# An antibody Fv against a Thauera head-tail connector protein

An arginine projects from a helix of the target, a head-tail connector protein from Thauera, into the cleft between the two chains of an antibody Fv. In the starting design it meets a heavy-chain glutamate and the backbone of a light-chain loop.

Target sequence, possibly a single domain: MSPSLTDLKAFLRVTHDDDDALLTRLMGSALREALAWMDDARLPAVPGPAVEVDLPEDVVQGAFLLVQADYDGDPAKREGYRKAACSLLRPYSKVL

Starting Fv: VH: EVKLHQSGAELVNPGASVKISCKAPGYTSKLFAMEWVKQRPGHGLEWIGEITLDSGSTNYNEKFKDKATFTADTSSNTAYMQLSSLTSDDSAVYYCAKTPFDYWGQGTTVTVSS VL: DIELTQSPSSMYASLGERVTITCKASQDVRNFLNWFQQKPGKSPKTLIYHADRLDDGVPSRFSGSGSGQDYSLIISSLEFEDMGIYYCLQGFSRSVTFGGGTKLELK

Each chain is numbered sequentially, not by an antibody scheme. All structures and binding effects are computational predictions, not measurements. Each step is compared with the parent sequence, the best design so far.

## The CDR3 loops and the central helix

Step 1 is light-chain G91->S/R94->T. Both original residues hydrogen-bond through their backbones to the central arginine, target R25, and R94 also forms a salt bridge with target D19 and a hydrogen bond to the D18 backbone. The variant is predicted to bind worse and is dropped. The bonds to R25 survive, but threonine reaches neither aspartate. Losing the charge pair is a plausible cause, although serine may contribute.

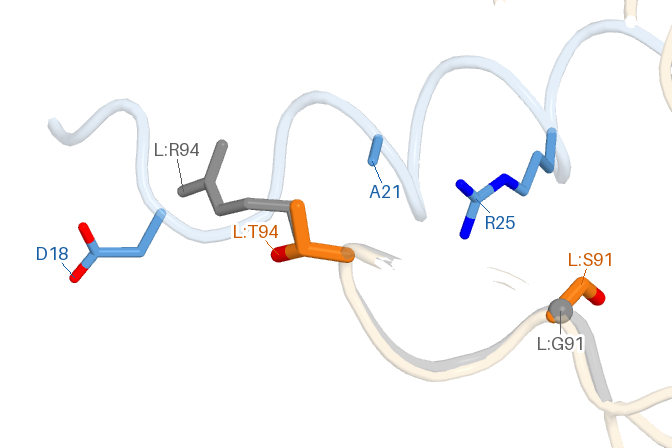
Light-chain G91->S/R94->T near target D18, A21 and R25, with the old binder laid onto the new pose; old side chains are gray, new ones orange and target residues blue. Throughout, dashed lines are the polar contacts of just the one model drawn; a bond that most other predictions lack is treated as absent in the text.

Step 2 combines heavy-chain D102->Y with light-chain Y49->N. Both original residues lie against target R32, and D102 forms a salt bridge with it. For this binder, the pair is predicted to be roughly binding-neutral, so the parent sequence stays. N49 only grazes R32, while Y102 rests against it and hydrogen-bonds to the backbone of target G28, perhaps offsetting the losses.

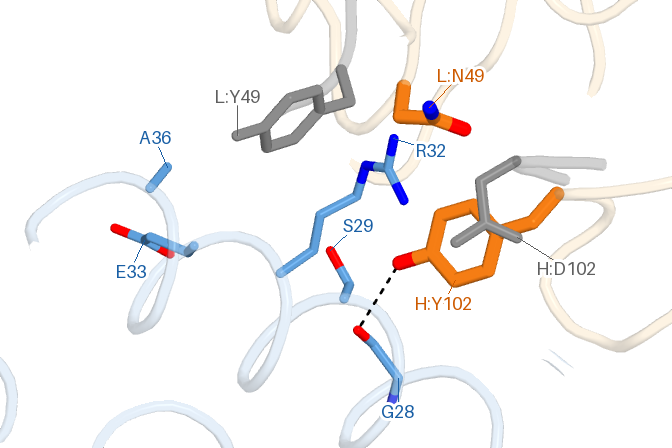
Heavy-chain D102->Y and light-chain Y49->N beside target G28, R32 and E33.

Step 3 changes the heavy chain by P100->K/Y103->L. The proline sits against target G28 and R32, the tyrosine against target G48 and P49. What follows for predicted binding is severe impairment, with no reliable placement of the Fv. Lysine may crowd the helix and repel R32, and leucine lacks a flat ring to lay against P49; either could be responsible.

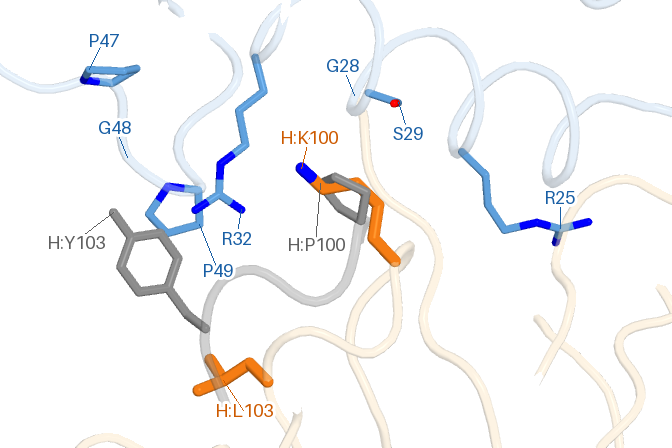
Heavy-chain P100->K/Y103->L with target G28, R32, G48 and P49.

Step 4 is light-chain S93->G, at a residue whose backbone hydrogen-bonds to target R25. The modelled interaction is essentially unaffected, and the substitution is not kept. Glycine makes the same bond, which suggests that the serine side chain adds little.

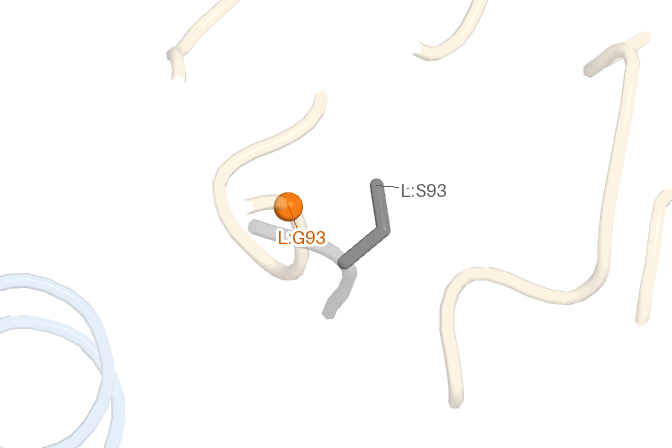
Light-chain S93->G, with no target residue near enough to draw.

## The rim of the site

Step 5 is light-chain R30->Y/S95->T. R30 lies against target R78, placing like charges together, while S95 has no lasting target contact. The pair is predicted to improve binding and becomes the parent sequence. Y30 keeps the contact with R78, T95 stays clear of the target, and the heavy-chain D102 salt bridge disappears. An uncharged ring plausibly suits the arginine's flat guanidinium group, although neither substitution is tested alone.

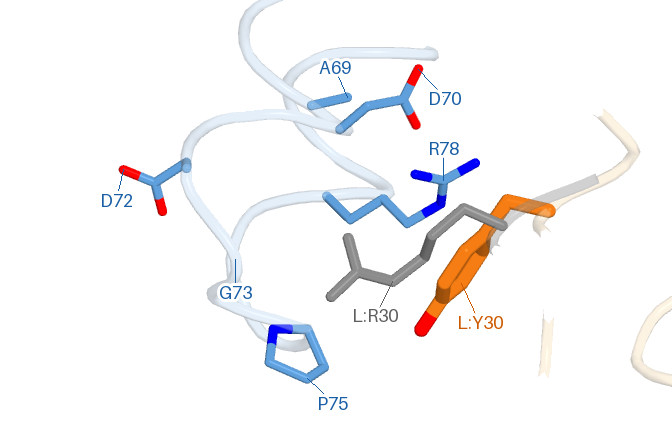
Light-chain R30->Y near target D70, P75 and R78.

Step 6 pairs heavy-chain S57->N with light-chain G91->N. The serine hydrogen-bonds to target D20, and the glycine backbone to target R25. The predicted verdict is much worse binding, and the pair is discarded. No dependable pose emerges. Both substitutions enlarge small residues, so crowding at either site is a reasonable guess.

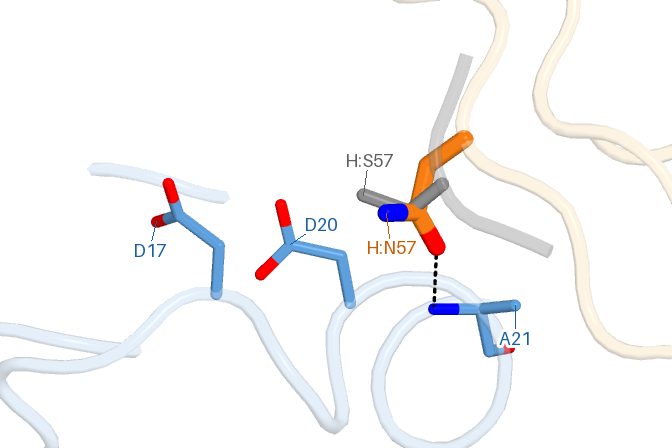
Heavy-chain S57->N near target D17, D20 and A21.

Step 7 is heavy-chain L31->S. The leucine nestles among target P3, S4, L5 and M27. This variant is also dropped, being predicted to bind far worse, and its position on the target is uncertain. Here a single substitution is responsible. A small, polar serine presumably cannot cover this largely hydrophobic patch.

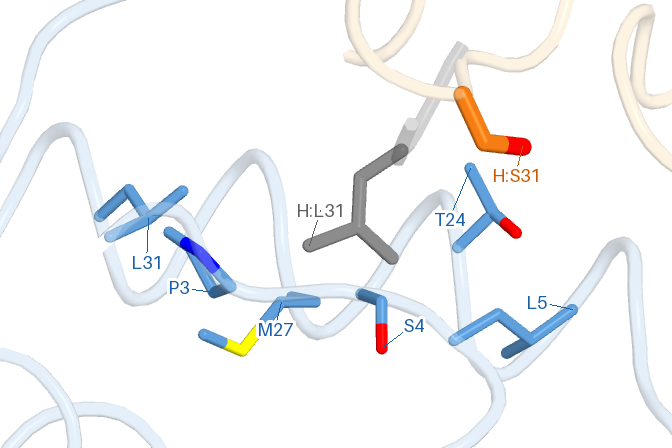
Heavy-chain L31->S laid onto the earlier pose, near target P3, S4, L5 and M27.

Step 8 joins heavy-chain D102->S to light-chain Y30->L. In the parent sequence, D102 touches target R32 and Y30 touches target R78. The pair greatly hinders predicted binding and is set aside. S102 still meets R32, but L30 has no stable contact, and heavy-chain S57 loses its bond to target D20. Leucine may be a poor partner for R78, though the two substitutions cannot be separated.

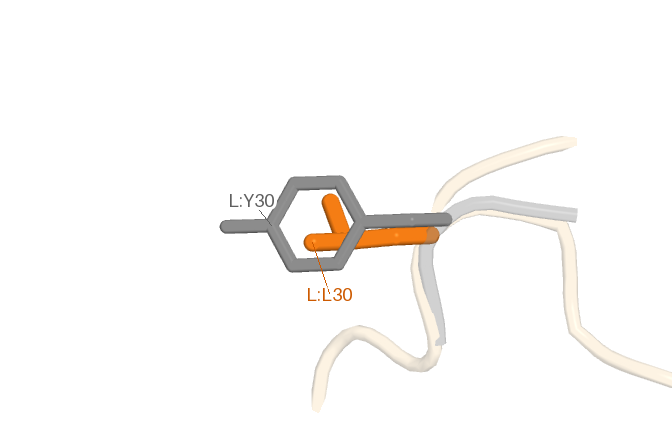
Light-chain Y30->L, with the old binder laid onto the new pose and no target residue close enough to show.

Step 9 changes the binder by heavy-chain Y27->R and light-chain S93->G. Y27 lies along target G48 and P49, with a backbone hydrogen bond to the latter, while the S93 backbone bonds to target R25. The computed result is impairment, so the parent sequence stands. R27 merely brushes target A50, whereas G93 keeps its bond. Since S93->G was neutral in an earlier background, the lost tyrosine is the likelier cause.

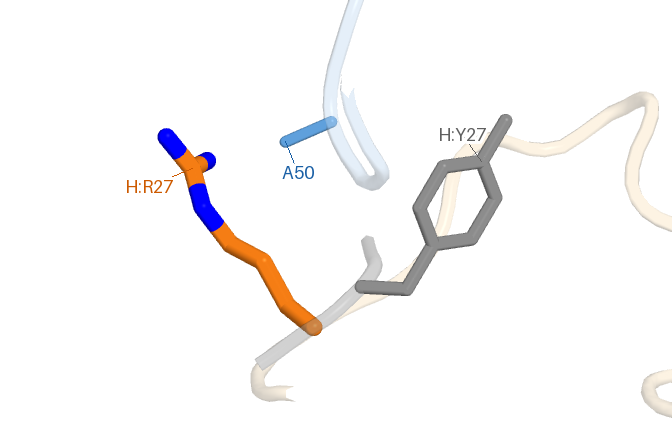
Heavy-chain Y27->R near target A50, with the old binder laid onto the new pose.

## The pocket around target R25

Step 10 is light-chain V96->W, replacing a valine that rests against target R25. The modelled interaction suffers badly, and the substitution is rejected. No convincing complex is found. Tryptophan often stacks well with arginine, but this pocket probably has no room for its ring.

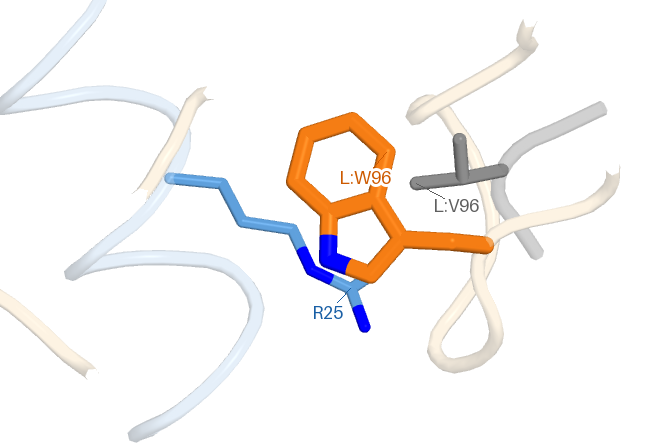
Light-chain V96->W beside target R25.

Step 11 is heavy-chain Y27->D/E50->R. Y27 contacts target G48 and P49, while E50 touches target A21 and forms a salt bridge with R25. The pair is expected to worsen binding greatly and is not retained. The pose is unresolved, but R50 would face R25 with a like charge. Removing the ring at position 27 may add to the cost.

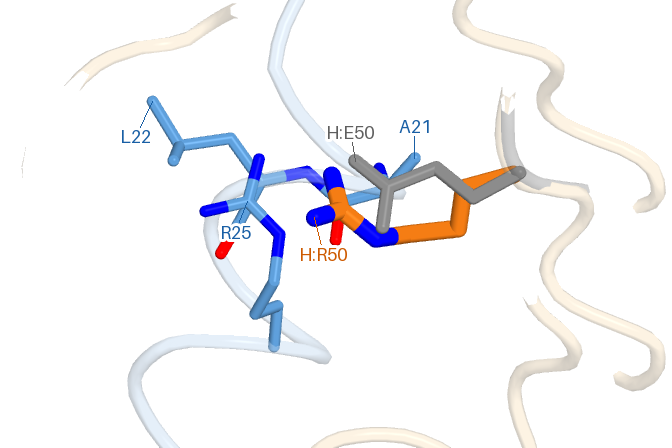
Heavy-chain E50->R laid onto the earlier pose, near target A21, L22 and R25.

Step 12 combines heavy-chain T99->R with light-chain G91->E. T99 fits against target T24 and R25, and the G91 backbone bonds to R25. The prediction is much weaker binding, again without a trustworthy pose, and the parent sequence remains. Glutamate might seem to complement R25, but both new side chains are long, probably too long for this space, and R99 adds positive charge.

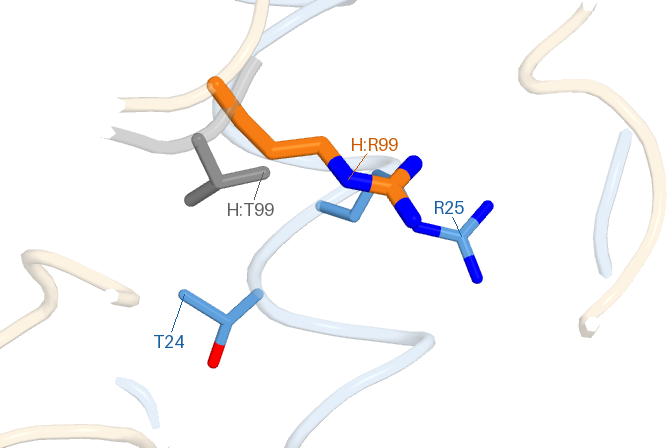
Heavy-chain T99->R laid onto the earlier pose, beside target T24 and R25.

## The light-chain face and its margins

Step 13 is light-chain F32->Q. The phenylalanine lies against target L26, S29 and D70. The variant is predicted to bind better and becomes the parent sequence. Q32 gives up the L26 contact but hydrogen-bonds to S29 and D70. Its amide probably satisfies polar groups that the ring could only cover.

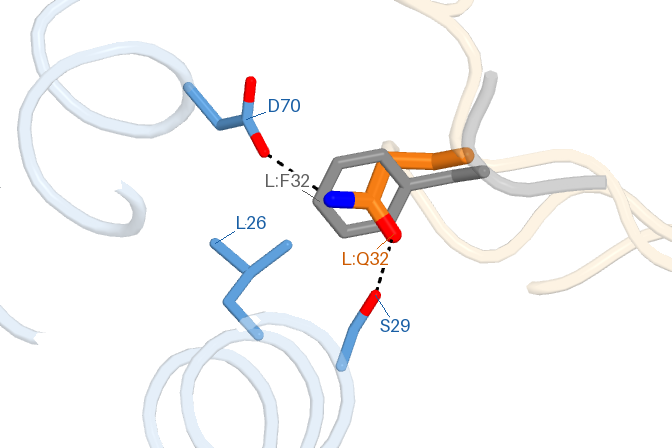
Light-chain F32->Q among target L26, S29 and D70.

Step 14 is light-chain R53->L/R94->K. R53, initially salt-bridged to target E33, now only skims E33, A36 and W37; R94 engages target D18, D19 and R25. The pair helps predicted binding and is carried forward. L53 settles against E33 and A36, while K94 preserves the arginine's bonds, including the D19 salt bridge. A closer fit at position 53 may explain the gain, but lysine could share the credit.

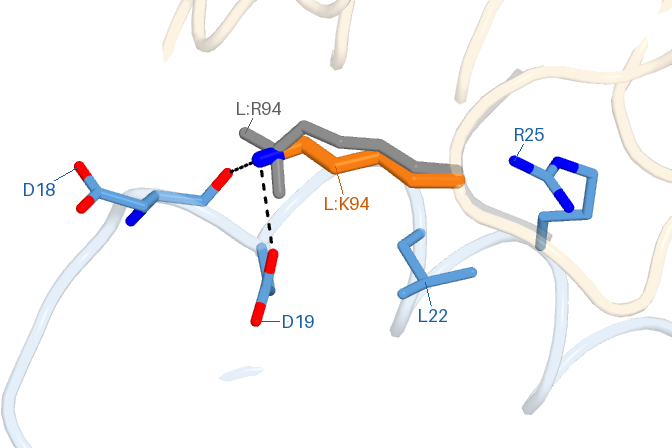
Light-chain R94->K near target D18, D19 and R25.

Step 15 combines heavy-chain S29->L with light-chain Y30->R. The serine hardly reaches target E52, while the tyrosine lies against target R78 and makes a backbone hydrogen bond with it. No net effect on binding is predicted, so the parent sequence is retained. The pose shifts: L29 meets target V53, and R30 hydrogen-bonds to the backbones of target D70 and Y71, although it is again near R78. These new contacts may offset the repulsion, so the preference at light-chain position 30 seems to depend on context.

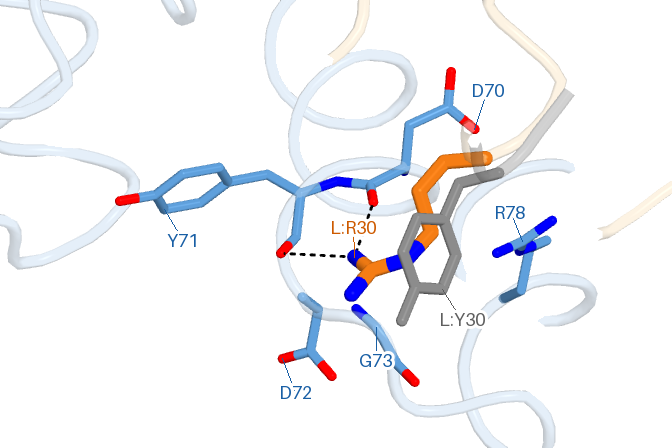
Light-chain Y30->R near target D70, Y71 and R78, with the old binder laid onto the new pose.

## What the target asks of a binder

The best design comes from step 14 and carries light-chain R30->Y/F32->Q/R53->L/R94->K/S95->T, with the heavy chain unchanged. It is predicted to bind far better than the starting Fv, through a confidently modelled interface.

Final Fv: VH: EVKLHQSGAELVNPGASVKISCKAPGYTSKLFAMEWVKQRPGHGLEWIGEITLDSGSTNYNEKFKDKATFTADTSSNTAYMQLSSLTSDDSAVYYCAKTPFDYWGQGTTVTVSS VL: DIELTQSPSSMYASLGERVTITCKASQDVYNQLNWFQQKPGKSPKTLIYHADLLDDGVPSRFSGSGSGQDYSLIISSLEFEDMGIYYCLQGFSKTVTFGGGTKLELK

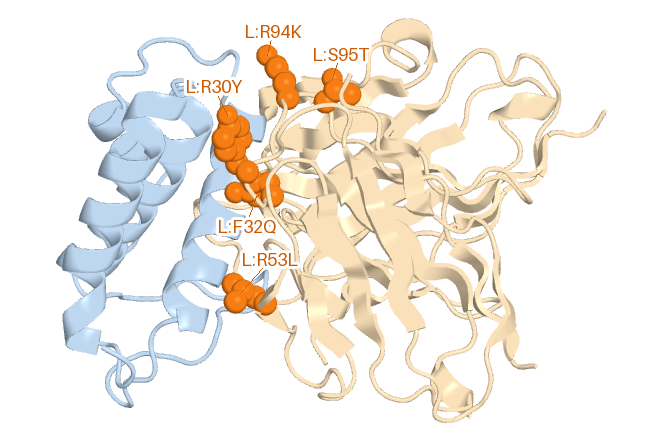
The final complex, with the target pale blue, the binder pale orange and side chains that differ from the start as orange spheres.

The predictions favor a snug pocket for target R25, formed by acidic heavy-chain E50, compact heavy-chain T99 and light-chain V96, and the backbone of light-chain G91, S93 and K94. A positive side chain at light-chain 94 suits target D19. Heavy-chain L31 supplies hydrophobic cover near target L5 and M27, heavy-chain Y103 lies against target P49, and the light-chain D55 and heavy-chain D102 carboxylates meet target R32, although the latter appears replaceable by tyrosine.

On the light chain, the clearest predicted gain comes from an amide at position 32, facing target S29 and D70. Tyrosine at 30 and leucine at 53 are also favored, on evidence from paired substitutions. The predictions argue against bulk or positive charge in the R25 pocket and against a small polar residue at heavy-chain 31. Less directly, they discourage enlarging light-chain G91, replacing heavy-chain P100 and Y103 together, or putting a charge in place of heavy-chain Y27.